# Packing a Helical Minibinder Against an SCP2-Domain Surface

The target is an SCP2 domain-containing protein from Gammaproteobacteria; the sequence shown may be one domain of it. SCP2 domains are best known for binding lipids. The site poses a mixed chemical problem: greasy side chains that want to be covered lie beside a loop with exposed polar groups that want hydrogen-bonding partners. A binder has to serve both.

Target: MDITLLLNTWQEALKDRFRSGFLPIEDTIFQFQFEAQAEAPLFLTANQQAFALFPGTHQVPTLTLFVSDHATALRLLTGEEDGMTAFMAGSYRADGNIILSQLLLYVFQQPALLQTQEVID

The starting binder is a 90-residue helical minibinder.

Starting design: SSFEEKVERYIRVLKKEAEELKEENPDNKELIEALEILLDVFVEFSKNADEEEFDKFFEQFVEVLKEVLGIDVDEYLEEFEEEVEEEEEN

Structure prediction before any mutation:
Amino acid sequence: MDITLLLNTWQEALKDRFRSGFLPIEDTIFQFQFEAQAEAPLFLTANQQAFALFPGTHQVPTLTLFVSDHATALRLLTGEEDGMTAFMAGSYRADGNIILSQLLLYVFQQPALLQTQEVID
Amino acid sequence: SSFEEKVERYIRVLKKEAEELKEENPDNKELIEALEILLDVFVEFSKNADEEEFDKFFEQFVEVLKEVLGIDVDEYLEEFEEEVEEEEEN
């Protein structure tokens, strides 16, 4: 997999979903490791202003998510796959604070202002 | 059991504190959502936790409160323990 293309894919999927109000004031480092050997590791940094994506493994991540592949991780981040359900089913593991891991999956999901009004198509 | 009673008291006090924070910050919708998510996650993990797992989840929950809300952990725990003790005495 071309790492530049992968990071660009993640950036495009996440850029309009970022909700920084949940985040700690200091940078949070979300390390992703994958079961599939061909799936290169990457990490995401985020704070109350912005997020950024990087290839490789950070030396001191805030937490590490162990997921089957890149596509699954992206589905978790976008909310296409529910993080609590996936964790209870064993679809991913977290090393570090598992309460934080659940909160952080919500950073990129649909806006918290999911309608209290019904919008009819 | 006394452990199940502890869990129920902890959750009851946490819900009370969350409601107080929401009342104090009614316009901060992101904070309100974060608190609701954190509490729901803690409750779900606690449903079938043994005592060791529960204590671990609670420590992690408080650490998230520190990171997100900027609370002083020692001060928070002291106040939290007082509230739980008040629930026990009644």

On the target, Phe22, Met84, Phe87, Ile98, Ile99 and Leu103 supply much of the grease, while Arg19, Asn97 and the backbone around Gly96 and Ile98 supply polarity. The binder meets them with helices 2 and 3. Structures and outcomes here are both computed, not measured in a laboratory.

The incumbent is the best design so far. Each mutant is built from it and compared with it, and replaces it only if predicted to be better.

## Along helix 3, from Ile98 to Pro24

Does leucine in place of the binder's Phe57 reduce how well the binder is predicted to hold the target?

Result: No, leucine in place of Phe57 leaves the predicted hold about the same, and the incumbent stays. Phe57 sits on helix 3 against the target's Ile98, and Leu57 still covers it. Binder Glu67 loses its contact with Pro24. Leucine is smaller but still greasy, which probably suffices here.

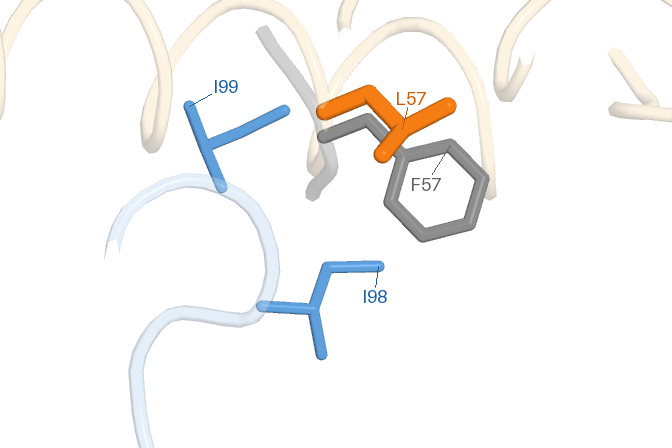
Leucine in place of Phe57, with the old side chain gray, the new one orange, and target residues Ile98 and Ile99 blue. Here and below, any dashes link polar atoms that lie close in one sampled model; the text goes by what most predictions agree on, which may be fewer bonds.

Do alanine in place of Glu67 and isoleucine in place of Val73, made together, tend to improve or spoil predicted binding?

Result: The pair seems to do neither; the prediction is about level, and the incumbent stays. Glu67, on helix 3, rests on the target's Pro24, whereas Ala67 hardly reaches it. Residue 73, on helix 4, has no steady target contact before or after. Binder Val68 gains a contact with Leu103. The Pro24 contact probably contributes little.

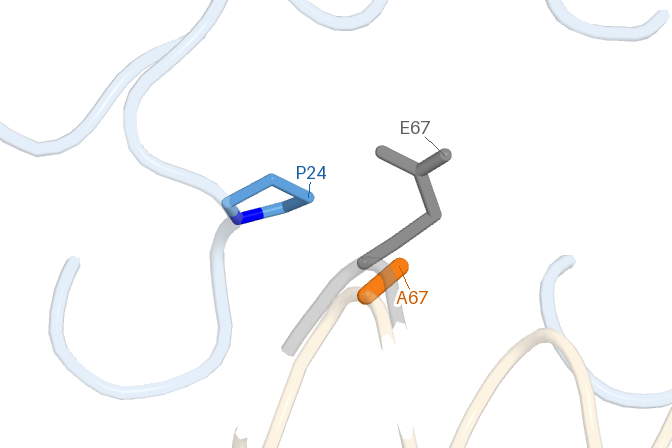
Alanine in place of Glu67, beside target residue Pro24.

## The greasy core and the Asn97 loop

What is the verdict on a mutant with arginine in place of Lys29, isoleucine in place of Leu38 and glutamate in place of Val64?

Result: Detrimental; this triple mutant is predicted to be far worse, and the incumbent stays. In the incumbent, Leu38 packs against the target's Leu103 and Val64 covers Ile99 and Leu100, while Lys29 has no steady contact. The mutant's modelled position is too uncertain to read new contacts. A charge at residue 64, among greasy neighbors, is a plausible cause, but the replacements are not separated.

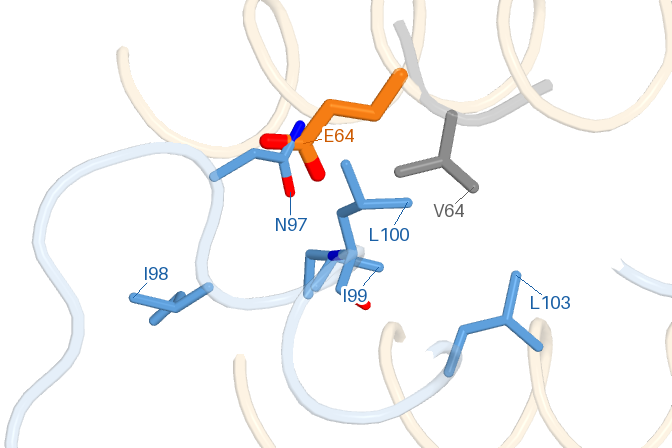
Glutamate in place of Val64, laid onto the earlier design's pose, with target residues Asn97, Ile98, Ile99, Leu100 and Leu103.

How does a mutant with arginine in place of Ala34, valine in place of Gln60 and leucine in place of Glu63 compare with the incumbent?

Result: It probably underperforms by a wide margin, so the incumbent stays. Ala34 packs on the target's Phe22. Gln60 is busier: its backbone hydrogen-bonds to Asn97, its side chain hydrogen-bonds to the backbone of Ile98, and it packs on Asn97 and Ile99. Glu63 only grazes Asn97. No reliable pose emerges for the mutant. Valine cannot supply the side-chain hydrogen bond, which may matter, though any of the three could share the blame.

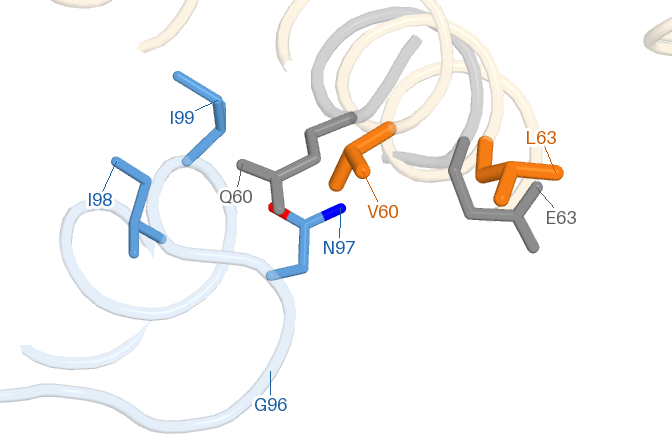
Valine in place of Gln60 and leucine in place of Glu63, laid onto the earlier design's pose, with target residues Gly96, Asn97, Ile98 and Ile99.

Should isoleucine in place of Gln60, combined with methionine in place of Val64, be avoided?

Result: Yes, predicted binding drops sharply with this pair, and the incumbent stays. Gln60 provides the polar contacts to the Asn97 loop, and Val64 packs on the target's Ile99 and Leu100. The mutant's placement is again too unsure for its contacts to be trusted. Isoleucine, like valine, has no polar group to offer the loop, a likely handicap, but the effect of methionine is not isolated.

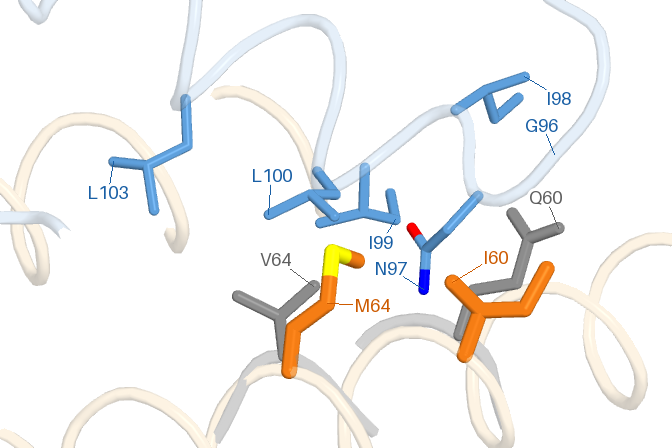
Methionine in place of Val64 and isoleucine in place of Gln60, laid onto the earlier design's pose, with target residues Gly96, Asn97, Ile98, Ile99, Leu100 and Leu103.

Does a mutant with aspartate in place of Glu30, histidine in place of Leu38 and alanine in place of Glu63 hold the target less well in the prediction?

Result: Yes, the predicted hold is greatly reduced, and the incumbent stays. Asp30 still touches the target's Gly21 but loses the side-chain hydrogen bond that Glu30 makes to its backbone. His38 still packs on Leu103, and Ala63 grazes Asn97 much as Glu63 does. Histidine is more polar than leucine and may suit greasy Leu103 poorly, but the contacts alone do not explain so large a fall.

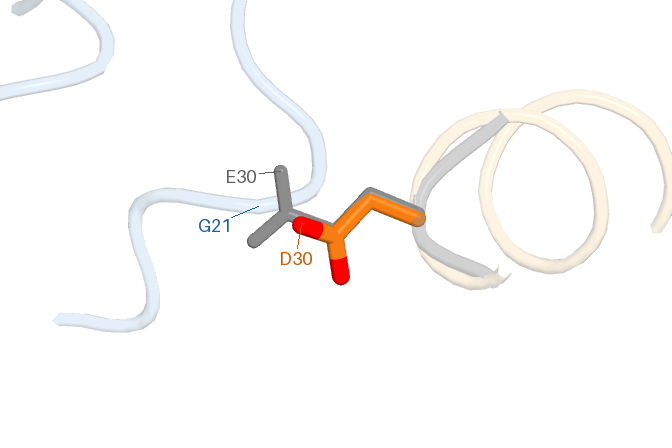
Aspartate in place of Glu30, with the old binder laid onto the new pose, beside target residue Gly21.

Does isoleucine in place of Val64, on its own, tend to improve or spoil predicted binding?

Result: It tends to spoil it; the mutant is predicted to be worse, and the incumbent stays. Ile64 keeps Val64's contacts with the target's Ile99 and Leu100 and adds Asn97. Elsewhere, binder Phe45 loses Gln102 and Glu67 loses Pro24. The extra bulk may disturb a close fit, so more contact at one residue need not mean a better interface.

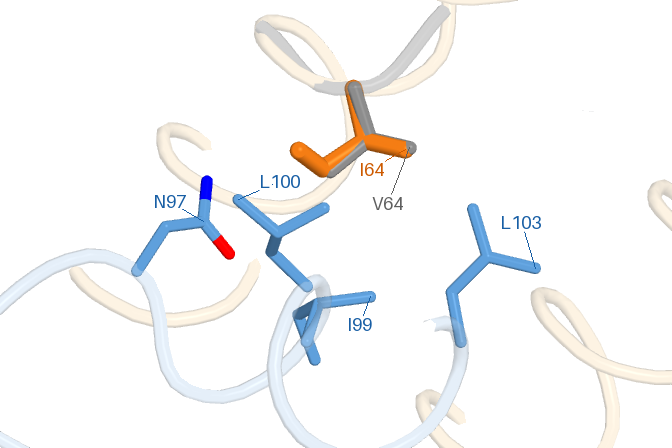
Isoleucine in place of Val64, with target residues Asn97, Ile99, Leu100 and Leu103.

## Around Met84

What is the verdict on leucine in place of Phe45 together with alanine in place of Glu67?

Result: Beneficial; the pair is predicted to be better and becomes the new incumbent. Phe45, on helix 2, packs on the target's Met84, Phe87, Met88, Ile98, Ile99 and Gln102. Leu45 keeps only Met84, Phe87 and Ile98, while Ala67 keeps the Pro24 contact. Fewer contacts do not explain a gain. Alanine at 67 was about neutral in an earlier pair, so leucine is the likelier source, though this is not proven.

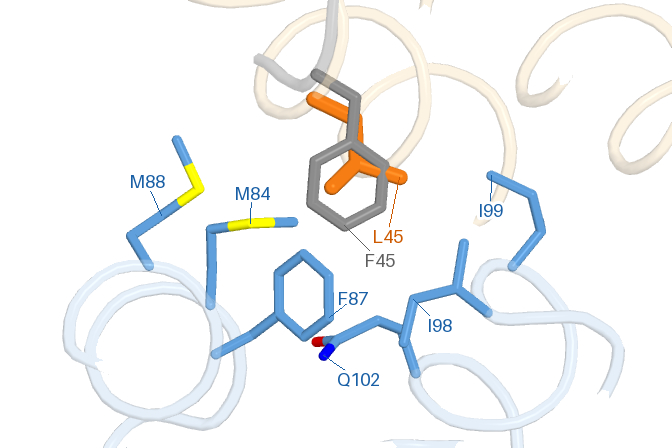
Leucine in place of Phe45, with target residues Met84, Phe87, Met88, Ile98, Ile99 and Gln102.

## Back to the Asn97 loop

How does a mutant with glutamate in place of Lys29, tyrosine in place of Phe61 and lysine in place of Glu63 compare with the incumbent?

Result: It probably matches the incumbent, which stays. Residue 29 has no steady contact in either version. Residue 61 lightly touches the target's Ile99 as phenylalanine or tyrosine, and residue 63 grazes Asn97 as glutamate or lysine. With such slight contacts, even reversed charges may count for little.

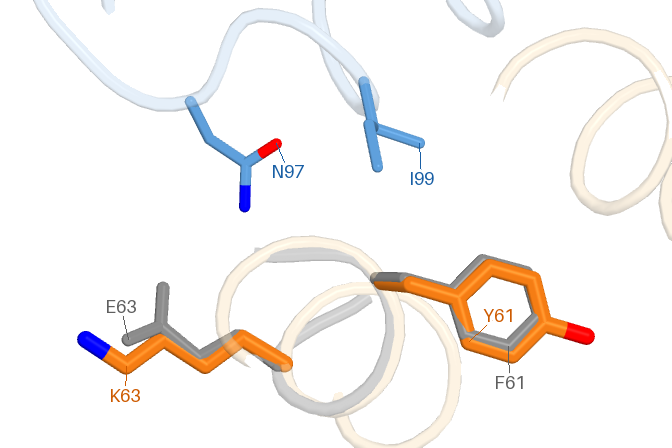
Tyrosine in place of Phe61 and lysine in place of Glu63, with target residues Asn97 and Ile99.

Should asparagine in place of Gln60, paired with isoleucine in place of Val64, be avoided?

Result: Yes, predicted binding drops, and the incumbent stays. Gln60's side chain hydrogen-bonds to the backbones of the target's Gly96 and Ile98; shorter Asn60 keeps only the Ile98 bond. The backbone bond to Asn97 survives. Ile64 again adds Asn97 to its contacts. Since isoleucine at 64 was worse alone, it may account for the loss, leaving asparagine's share unknown.

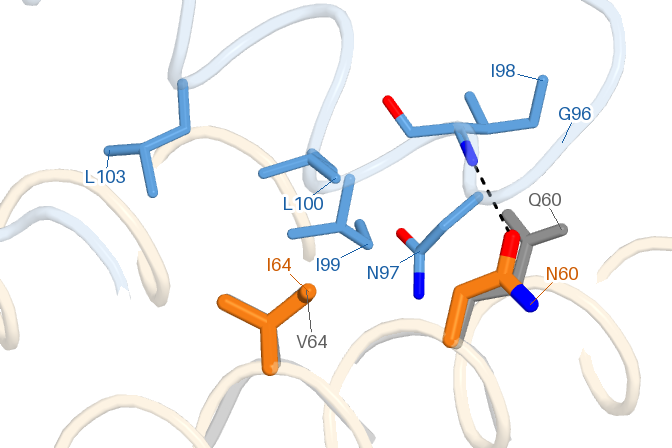
Asparagine in place of Gln60 and isoleucine in place of Val64, with target residues Gly96, Asn97, Ile98, Ile99, Leu100 and Leu103.

Does a mutant with lysine in place of Asp40, isoleucine in place of Val41 and glutamate in place of Gln60 hold the target less well in the prediction?

Result: No, the predicted hold becomes firmer, and this mutant is the new incumbent. Lys40 lightly touches the target's Tyr106, where Asp40 had no steady contact. Val41 packs on Met84 and Gln102; Ile41 packs on Ile99, Gln102 and Leu103. Glu60 gives up the Gly96 bond but keeps its side-chain bond to the Ile98 backbone. Isoleucine's larger greasy surface may help, but the three replacements share the credit.

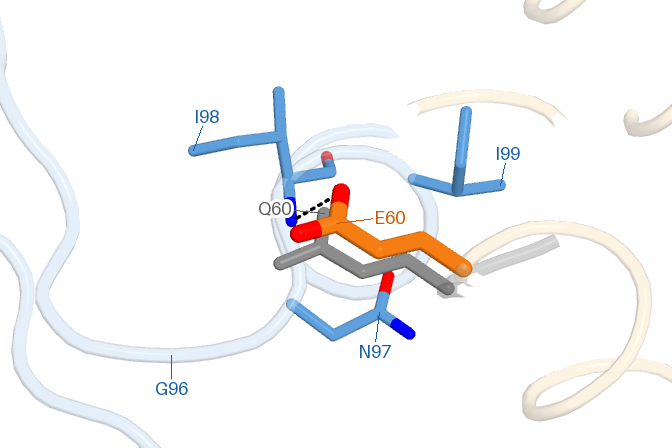
Glutamate in place of Gln60, with target residues Gly96, Asn97, Ile98 and Ile99.

## The Arg19 and Phe22 corner

Do methionine in place of Glu33 and aspartate in place of Ala67 tend to improve or spoil predicted binding?

Result: The pair seems to do neither, and the incumbent stays. Glu33 forms a salt bridge with the target's Arg19; Met33 instead packs on Arg19, Phe22 and Leu114. Asp67 still meets Pro24 but loses Ala67's backbone-to-backbone hydrogen bond with Ile25. Greasy packing may compensate for the lost charge pairing.

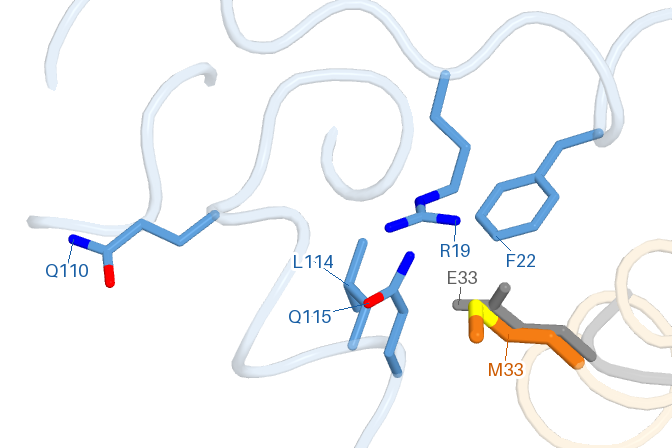
Methionine in place of Glu33, with target residues Arg19, Phe22, Gln110, Leu114 and Gln115.

What is the verdict on isoleucine in place of Ala34, made alone?

Result: Beneficial; the mutant is predicted to be better and becomes the new incumbent. Both Ala34 and Ile34 pack on the target's Phe22, and binder Ile41 gains Met84. Isoleucine probably offers aromatic Phe22 more greasy surface than alanine can. As the only replacement, it earns the predicted gain itself.

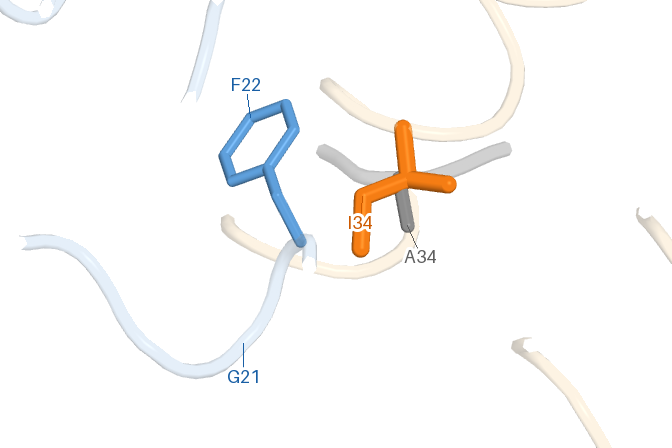
Isoleucine in place of Ala34, with target residues Gly21 and Phe22.

How does a mutant with leucine in place of both Glu30 and Phe61 compare with the incumbent?

Result: It probably matches the incumbent, which stays. Glu30 packs on the target's Gly21, and Leu30 adds Phe22. Leu61 covers Ile99 as Phe61 does, and binder Glu60 also gains Ile99. These added contacts bring no predicted benefit, and the contacts do not show why.

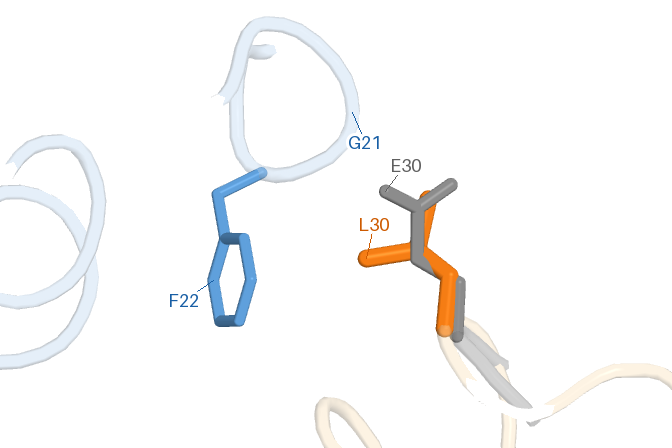
Leucine in place of Glu30, with target residues Gly21 and Phe22.

## Residues 44 and 60

Should a mutant with glutamine in place of Glu44, lysine in place of Glu60 and arginine in place of Glu63 be avoided?

Result: Yes, predicted binding drops steeply, and the incumbent stays. Gln44 still packs on the target's Met84, and Arg63 still only grazes Asn97. Lys60 keeps the backbone bond to Asn97 but loses the side-chain bond to the Ile98 backbone. That loss is a plausible cause, though the three changes are not separated. Binder Leu45 gains Ile99, evidently without rescuing the design.

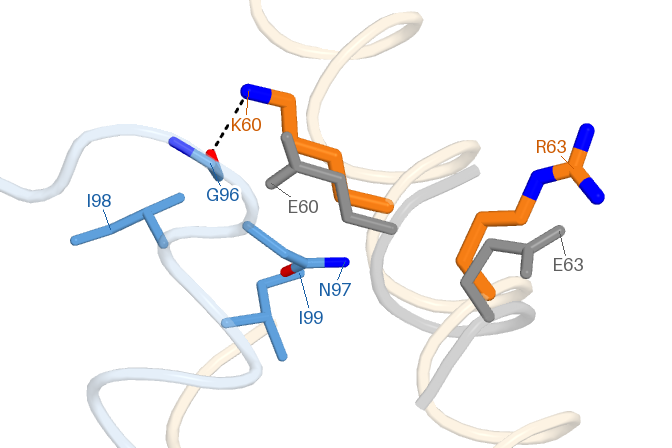
Lysine in place of Glu60 and arginine in place of Glu63, with target residues Gly96, Asn97, Ile98 and Ile99.

Does arginine in place of Glu44, with glutamine in place of Glu60, reduce the predicted hold on the target?

Result: No, the predicted hold is essentially unaffected, and the incumbent stays. Arg44 packs on the target's Met84 as Glu44 does. Gln60 keeps both the backbone bond to Asn97 and the side-chain bond to the Ile98 backbone. Binder Leu45 gains Ile99 while Ile41 loses Leu103. Glutamine and glutamate probably serve this loop similarly.

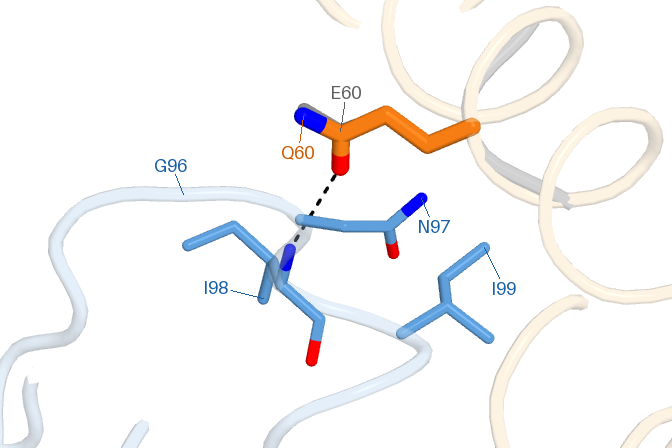
Glutamine in place of Glu60, with target residues Gly96, Asn97, Ile98 and Ile99.

## The best design and what the site wants

The overall best is the mutant that introduced Ile34. It also carries Lys40, Ile41, Leu45, Glu60 and Ala67, and is predicted to be far better than the starting design.

Best design: SSFEEKVERYIRVLKKEAEELKEENPDNKELIEILEILLKIFVELSKNADEEEFDKFFEEFVEVLKAVLGIDVDEYLEEFEEEVEEEEEN

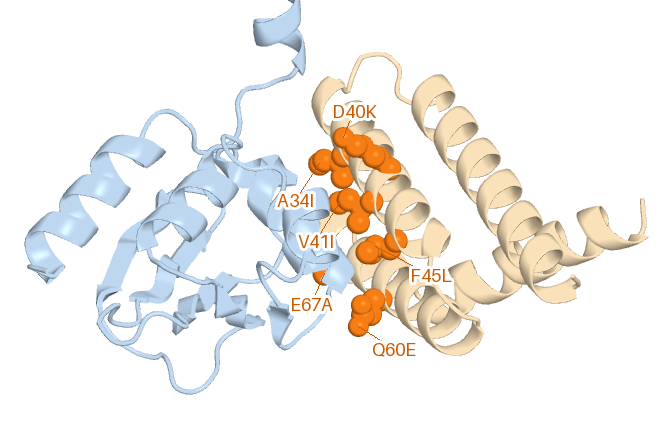
The whole final complex, with the target pale blue, the binder pale orange, and side chains that differ from the start shown as orange spheres.

The predictions favor a greasy stripe on helix 2. Isoleucine at 34, against the target's Phe22, has the clearest support. Isoleucine at 41 and leucine at 45, near Met84, arrive in winning combinations, so their separate shares remain uncertain. Leucine at 38, facing Leu103, is worth keeping: both mutants that change it fall far behind, though never by that change alone. Ile37, on Phe22 and Tyr106, is untested.

On helix 3, the predictions favor valine at 64, since isoleucine there is worse even alone. At 60 they favor glutamine or glutamate, whose side chains can bond to the Ile98 backbone beside Asn97. Valine, isoleucine and lysine at 60 appear only in mutants that fall far behind, so they are best avoided, with some doubt about their individual effects.

Other positions look more forgiving. Residue 57 accepts leucine, and 61 accepts tyrosine or leucine in neutral combinations. Residues 30, 33 and 67 also tolerate changes of character in some company. The broader lesson is to match grease with grease, keep a suitable polar side chain at the Asn97 loop, and not assume that more contacts mean stronger predicted binding.